# Reading a minibinder's interface with a cupin protein

The target is a cupin domain-containing protein from Natronomonas: MRSTEIESVDPNRVGGVERRGLSDVLDADAVTINHYVIAPGDRISGLHAHQNQEEVFLVLDGAVTLETLDGTVVVDEGEVVRVAPGEFQSVTNPHGDPATVLALGAPRGQTDLRVPVGCPECDAEVAALDFTGGDERLVCPGCGHDREAACPDCGGELRAELDGDGRPVSVCLSCGVRMRER

The starting design is a 68-residue minibinder: MKFRINFLAEMLMNLLDNGQVEELKKLFKNRKLKEFVGMTPEEIDSLSEEEVKKKAQKVIEKLEKRRR

Folding the sequences together gives this model.
């Protein structure tokens, strides 16, 4: 049995998000356990799916909004939401106050990460993020088409988001170009 | 927006969250991370599991500071 005080764990700062990975501190083998404090206007991640994990988000303080391909869901303090394997989501804080979230994912050790990026060669609307060759690649799970996970205009880094119509877009974080993913 | 995460940072955090030490070592050799990692392939390969995880946390934080 292992225990810790959350505040005694040093956070990683990823933008305006304080992330505390608790799984290694607790020797948890089967469950990912992350504690987040999310500043107003920030998000845990871009739009993504864990192909082989379910995730549960418990809001400890404040509120978050989950962006999904089927719309948005507000999750208030004391509420819990489950994201199924392969379900796209982004946990965001568009509210006026910081939000504190406990995130649980299982089974731990599964790393297949998908983004809602369409294939240029077939009808697939998702891509797997792959780095087995040392560089990050977008790989079509339908036809195997493989390309660099980079902005076609400037080579900059990408993130998947929802646009104002609720459709996925890729955003270049260097040049600001937005690319509609169909 | 104060927080901007890209696919590369998402992959780093995903591997770290899932305890994937050998995959983290492979990602540390990525040319886009070279300036943040600051180690030769041989030095990376010699890192202990604990050292890899600590390095991953530092690299993630350095990626975010570059945007400020």
């Amino acid at each position: 049995m292992r225990s810790t005080e959350i505040e005694s764990v040093d956070p990683n700062r990823v933008g305006g998000v304080e992330r505390r990975g608790l799984s290694d501190v607790l020797d948890a083998d089967a469950v990912t356990i992350n504690h987040y404090v999310i500043a107003p206007g920030d998000r845990i991640s871009g739009l993504h799916a864990h192909q082989n994990q379910e995730e549960v988000f418990l809001v400890l303080d404040g509120a978050v909004t989950l962006e999904t391909l089927d719309g948005t869901v507000v999750v208030d303090e004391g509420e819990v939401v489950r994201v199924a394997p392969g379900e796209f989501q982004s946990v965001t804080n568009p509210h006026g106050d910081p939000a504190t979230v406990l995130a649980l994912g299982a089974p731990r050790g599964q790393t297949d990460l998908r983004v809602p990026v369409g294939c240029p060669e077939c009808d697939a609307e998702v891509a797997a993020l792959d780095f087995t060759g040392g560089d990050e690649r977008l790989v079509c799970p339908g036809c195997g088409h493989d390309r660099e996970a980079a902005c076609p205009d400037c080579g900059g880094e990408l993130r998947a988001e929802l646009d104002g119509d609720g459709r996925p877009v890729s955003v270049c974080l260097s040049c600001g170009v937005r690319m509609r993913e169909r | 927006m104060k927080f901007r995460i890209n696919f590369l940072a998402e992959m780093l955090m995903n591997l770290l969250d899932n305890g994937q030490v050998e995959e983290l070592k492979k990602l540390f050799k990525n040319r886009k991370l070279k300036e943040f990692v600051g180690m030769t392939p041989e030095e990376i390969d010699s890192l202990s599991e604990e050292e890899v995880k600590k390095k991953a946390q530092k690299v993630i934080e350095k990626l975010e500071k570059r945007r400020r």

The binder's first helix lies across a chemically mixed site. The target offers strands carrying V14, R19 and N34, a loop from P107 to T111, hydrophobic L113, L129 and F131, and acidic D135, E136, E148 and E157.

Every structure and binding change here is a computer prediction, not a measurement. Each mutant carries swaps in the binder and is compared with the incumbent, the best design so far.

## 1. L8M, N14R and E64D

In the first helix, L8 grazes target E136 and E157, while N14 hydrogen-bonds to the backbone of target T111 and touches L113. E64, in the last helix, meets target V14.

These swaps greatly loosen the predicted grip. M8 rests on target E136 and D64 adds a backbone bond to G15. R14 reaches target H50 but gives up the T111 bond, and binder N18 loses its bond to target Q53. Weaker polar anchoring may be responsible, though no swap is isolated.

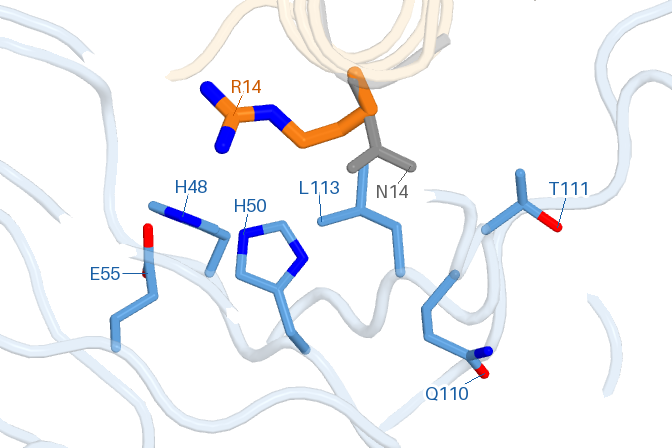
N14R near target H50, T111 and L113, with the old side chain gray, the new one orange and target residues blue. The close-ups each come from a single predicted structure, whose polar contacts are dashed; a bond that most other predictions lack is treated as absent in the text.

## 2. N30Y, K32F and E64V

Loop residue N30 hydrogen-bonds to target G134 and E136. K32, in the third helix, forms salt bridges with target E136 and E148, and E64 touches target V14.

For predicted binding, the trio is severely detrimental. The mutant cannot be placed reliably, so its contacts are unknown. Aromatic rings plausibly make poor substitutes for polar partners of an acidic patch.

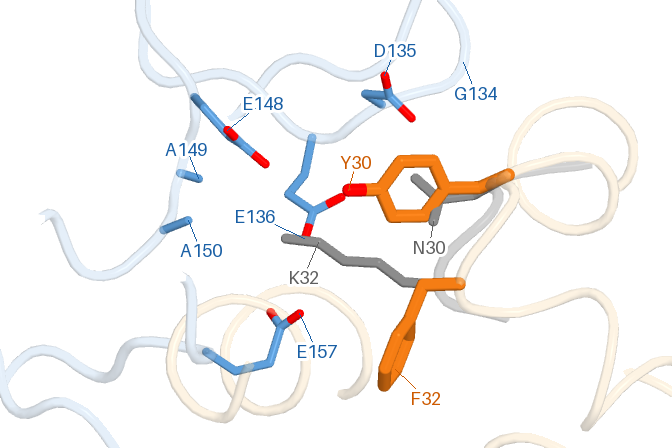
N30Y and K32F, overlaid on the earlier design's pose, near target G134, E136 and E148.

## 3. D17S

D17, late in the first helix, forms a salt bridge with target R19 and hydrogen-bonds to N34. Its backbone bonds to target R108.

Against the incumbent, this mutant's modelled hold is far looser, and no trustworthy pose emerges. Serine is shorter and uncharged, suggesting that the carboxylate helps anchor the helix.

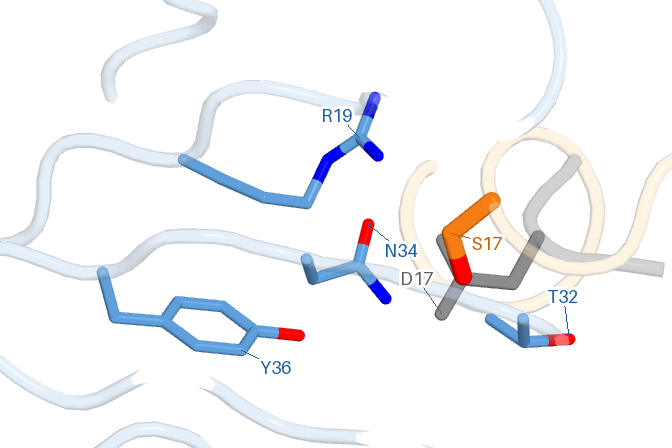
D17S near target R19, T32, N34 and Y36.

## 4. M1G, N6R and N18Q

Terminal M1 brushes target G41 and D42. At opposite ends of the first helix, N6 touches target E157, and N18 bonds to target Q53 and the backbone of G109 and Q110.

The swaps produce a predicted gain, and this mutant becomes the incumbent. The pose shifts, and G1 has no lasting contact. R6 pairs with target D42, bonds to the R43 backbone and lies against V14, despite nearby positive R159. Q18 keeps its predecessor's bonds and adds a backbone-to-backbone one with target G109. Either longer side chain could help, but the credit cannot be divided.

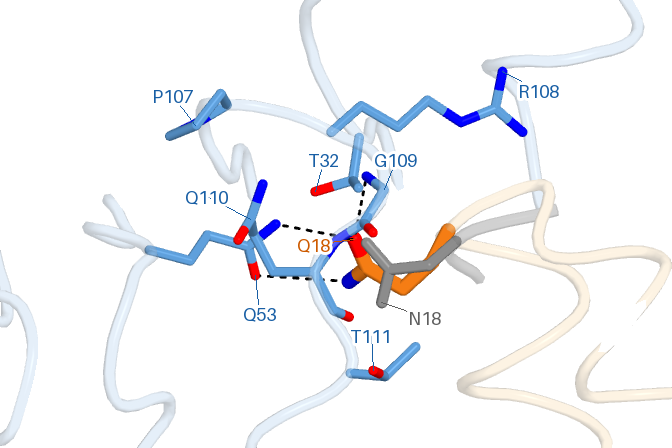
N18Q near target Q53, G109 and Q110.

## 5. R4K, R6W and K26H

R4, just before the first helix, pairs with target E148 and touches E157. R6 bridges to target D42, while K26, in the second helix, skims target T132.

The predicted grip is much weakened. K4 lies along target G155 to E157, W6 touches V14 and L173, and H26 hardly reaches F131. Both arginines' salt bridges are gone, a plausible cost on an acidic surface.

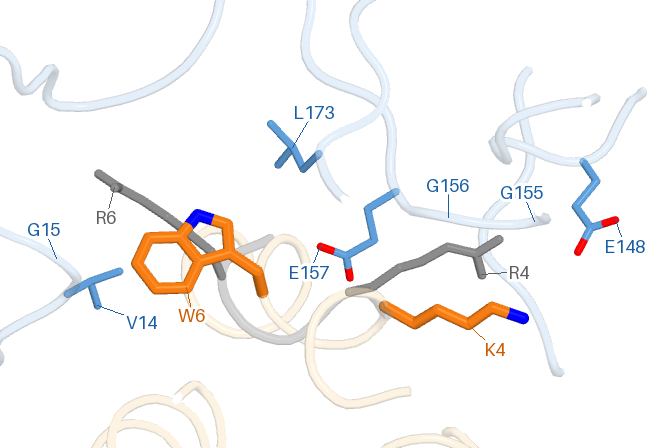
R6W and R4K near target V14, E148, E157 and L173.

## 6. D17Y

D17 still engages target R19 and N34 through its side chain.

The swap is predicted to be strongly detrimental. Y17 bonds to target N12 and lies against R19, G21 and N34, while binder E10 takes over pairing with R19. As with serine, the missing carboxylate is the likely problem, and added surface contact does not compensate.

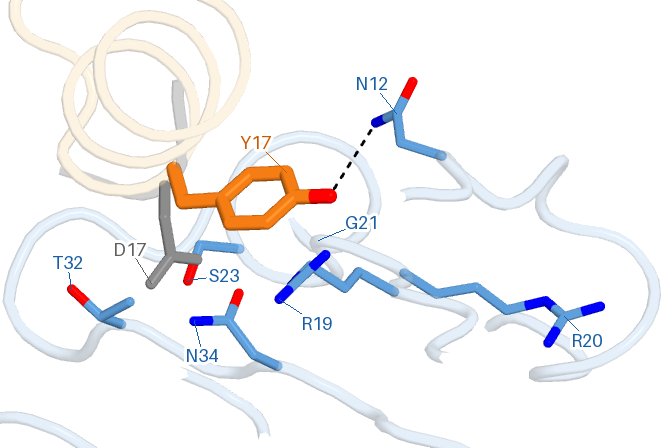
D17Y near target N12, R19, G21 and N34.

## 7. F3L

Since the pose shifted, F3 in the opening loop only brushes target E157 and S174.

The mutant's computed hold is firmer, making it the incumbent. L3 has no persistent target contact, but binder K2 now meets target G155 and G156, and R4 settles against E148. The benefit seems indirect: removing the ring may let the loop sit better.

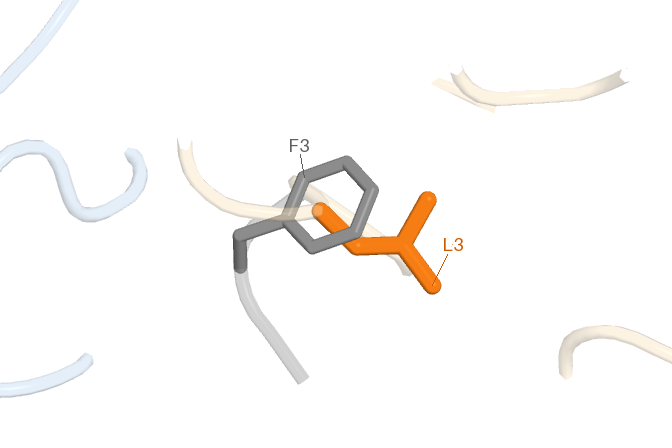
F3L, with no target residue close enough to draw.

## 8. R4Q

R4 now forms salt bridges with target E136 and E148 and bonds to the backbone of A149 and G155.

Glutamine produces no net change in predicted binding, so R4 stays. Q4 keeps the bond to target A149 and contact with E157, while binder K2 gains a backbone bond to G155. The salt bridges look dispensable, perhaps because backbone bonds suffice here.

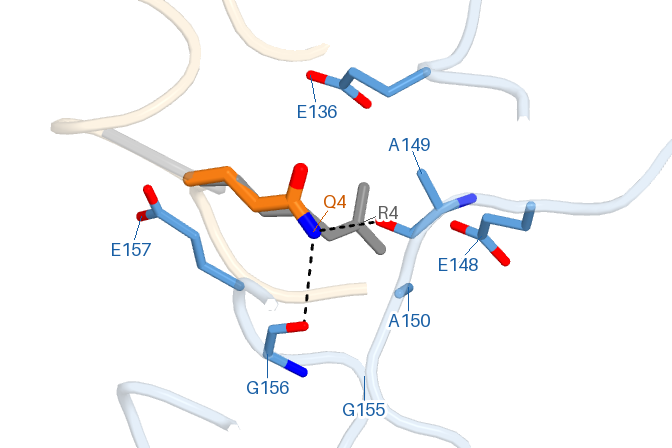
R4Q near target E136, E148, A149 and E157.

## 9. L15Y, Q57R and R67A

L15, in the first helix, rests against target F131. In the last helix, Q57 and R67 graze target N12 and G15, respectively.

Together the swaps sharply loosen the modelled grip. Y15 meets target T111 instead of F131, R57 stays marginal and A67 makes no steady contact. Binder L16 also loses its backbone bond to target R108. Disrupted hydrophobic packing is a reasonable suspect, though untested alone.

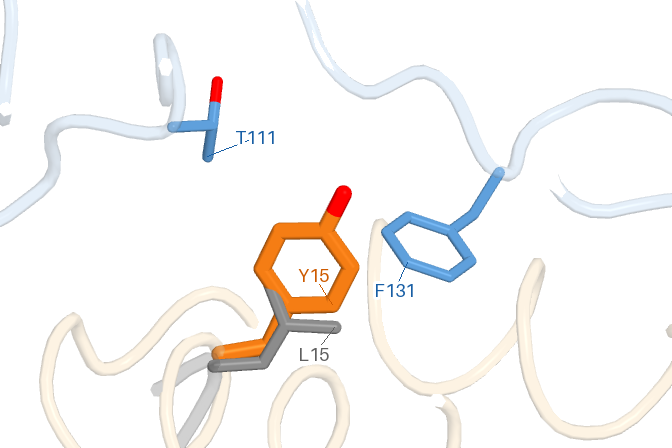
L15Y near target T111 and F131.

## 10. N14F

In the incumbent, N14 makes only glancing contact with target H50 and L113.

For predicted binding, the swap is neutral and is not kept. F14 nestles among target H50, T111, L113 and F131, but binder K2 and R4 lose contacts. The ring apparently fits, with its benefit possibly offset elsewhere.

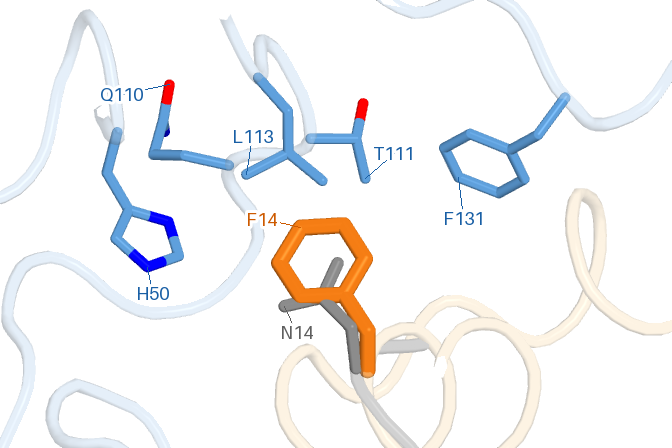
N14F near target H50, T111, L113 and F131.

## 11. Q20T

Q20, in the loop after the first helix, touches target G109 and T111 and bonds to the G109 backbone.

The predicted hold is neither firmer nor looser, and Q20 remains. T20 keeps both neighbors without the hydrogen bond, which therefore seems to contribute little.

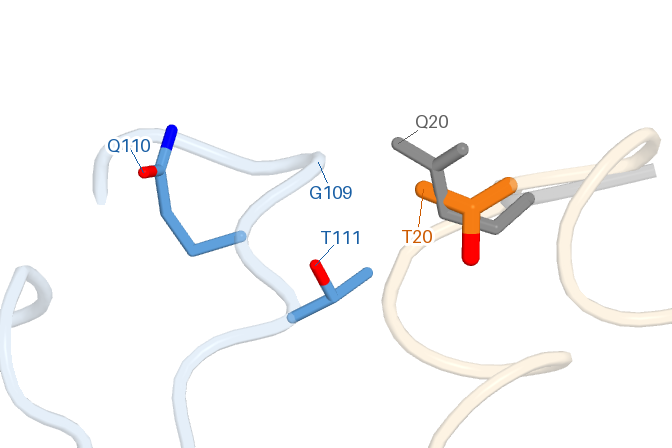
Q20T near target G109, Q110 and T111.

## 12. E10Q

E10, midway along the first helix, lies against target S45.

Removing its charge produces a large predicted loss. Q10 merely skims target V14 and I44, and binder R4 loses its bridge to target E136. The charge may help position the helix, but the contacts do not explain so large an effect.

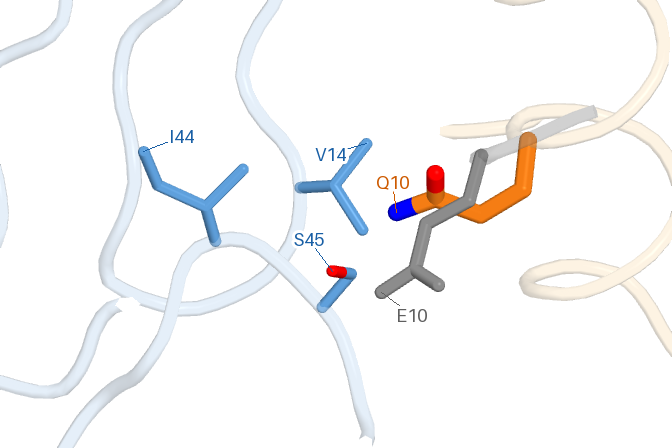
E10Q near target V14, I44 and S45.

## 13. G19A

G19, just past the first helix, lightly brushes target R108.

Alanine greatly loosens the predicted grip. Its own contact is equally faint, while binder R6 loses its bond to target R43 and binder K53 ends up near the like-charged target R108. Glycine may permit a turn that alanine strains, although contacts alone cannot show this.

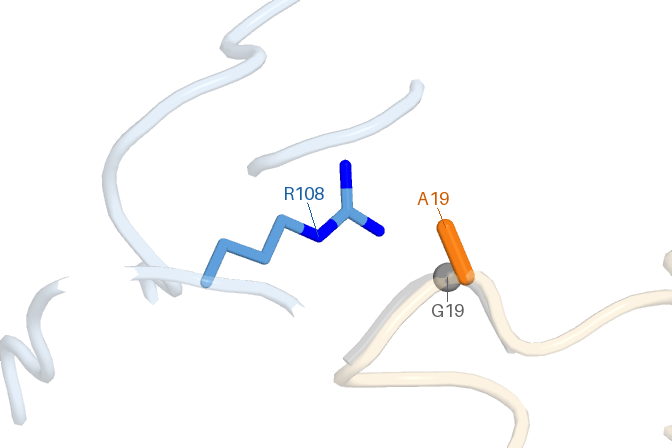
G19A near target R108.

## 14. K2I, D17Y and K26A

K2 touches target G155 and G156, D17 pairs with target R19, and K26 rests on target T132.

This combination is detrimental to predicted binding. I2 loses steady contact, A26 still meets target T132, and Y17 again bonds to target N12 and spreads over R19 and N34. Binder R4 also loses its bridge to target E148. The result fits a need for aspartate at 17, though the other swaps may contribute.

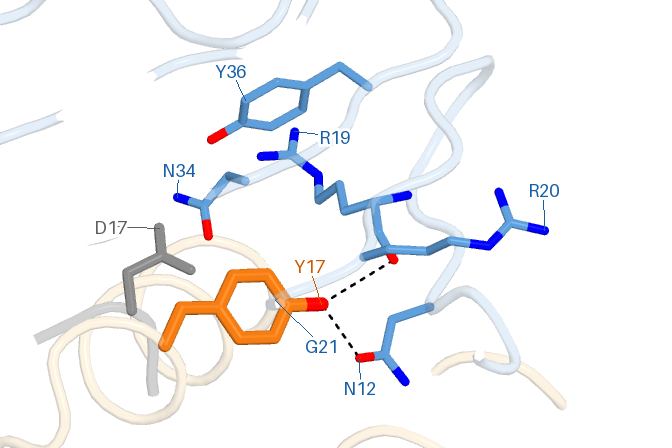
D17Y near target N12, R19, R20 and N34.

## 15. Q20L

Q20 still sits against target G109 and T111, bonding to the former's backbone.

The modelled hold is essentially unchanged, so the incumbent stands. Like threonine, leucine preserves the packing without the bond, suggesting a position indifferent to polarity.

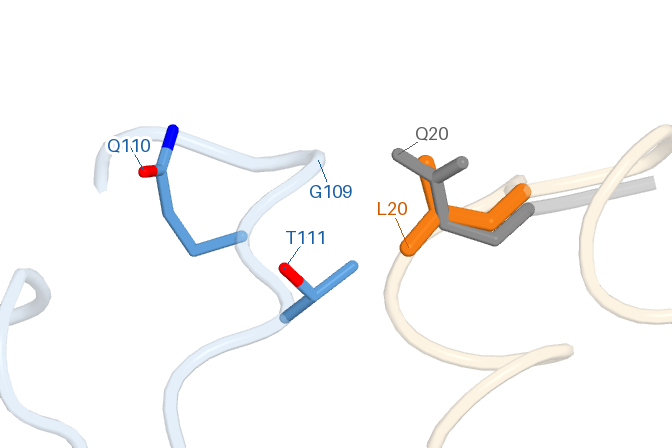
Q20L near target G109, Q110 and T111.

## 16. M11L, N30K and E64V

M11, in the first helix, touches target L113 and F131. N30 now only skims the target's F131 to E136 loop. E64 meets target R13 and V14 and bonds to the G15 backbone.

These swaps produce a large loss in predicted binding. L11 keeps only target F131, K30 touches G134, and V64 keeps only V14. Binder R6 also loses its bridge to target D42. Shorter reach at 11 and lost polarity at 64 could both matter.

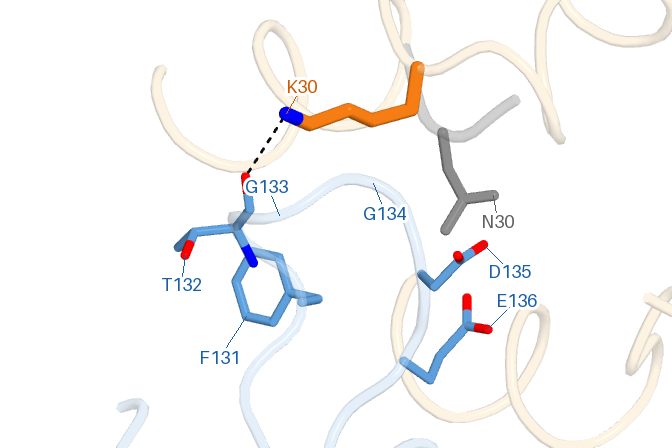
N30K near target G134, D135 and E136.

## What this target wants

The best design is mutant 7, which carries M1G, F3L, N6R and N18Q: GKLRIRFLAEMLMNLLDQGQVEELKKLFKNRKLKEFVGMTPEEIDSLSEEEVKKKAQKVIEKLEKRRR

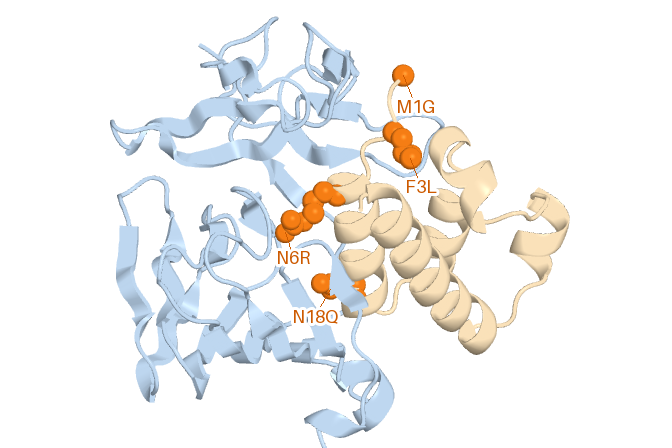
The final complex, with the target pale blue, the binder pale orange and side chains that differ from the start as orange spheres.

The predictions favor an interface carried by the first helix. Single swaps argue most clearly for aspartate at 17, facing target R19 and N34, glutamate at 10 and glycine at 19. Leucine is preferred to phenylalanine at 3.

Evidence from combined swaps is less certain. It favors arginine at 6 for target D42, glutamine at 18 for target Q53 and the G109 loop, and hydrophobic M11 and L15 against target F131. It also supports keeping K32 beside the target's acidic patch and E64 near its G15 backbone.

Position 4 tolerates glutamine, 14 phenylalanine, and 20 threonine or leucine, all without predicted gain. The changes to avoid are removing the charge at 10 or 17, adding a side chain at 19 and, more tentatively, placing aromatics where binder residues pair with target acids.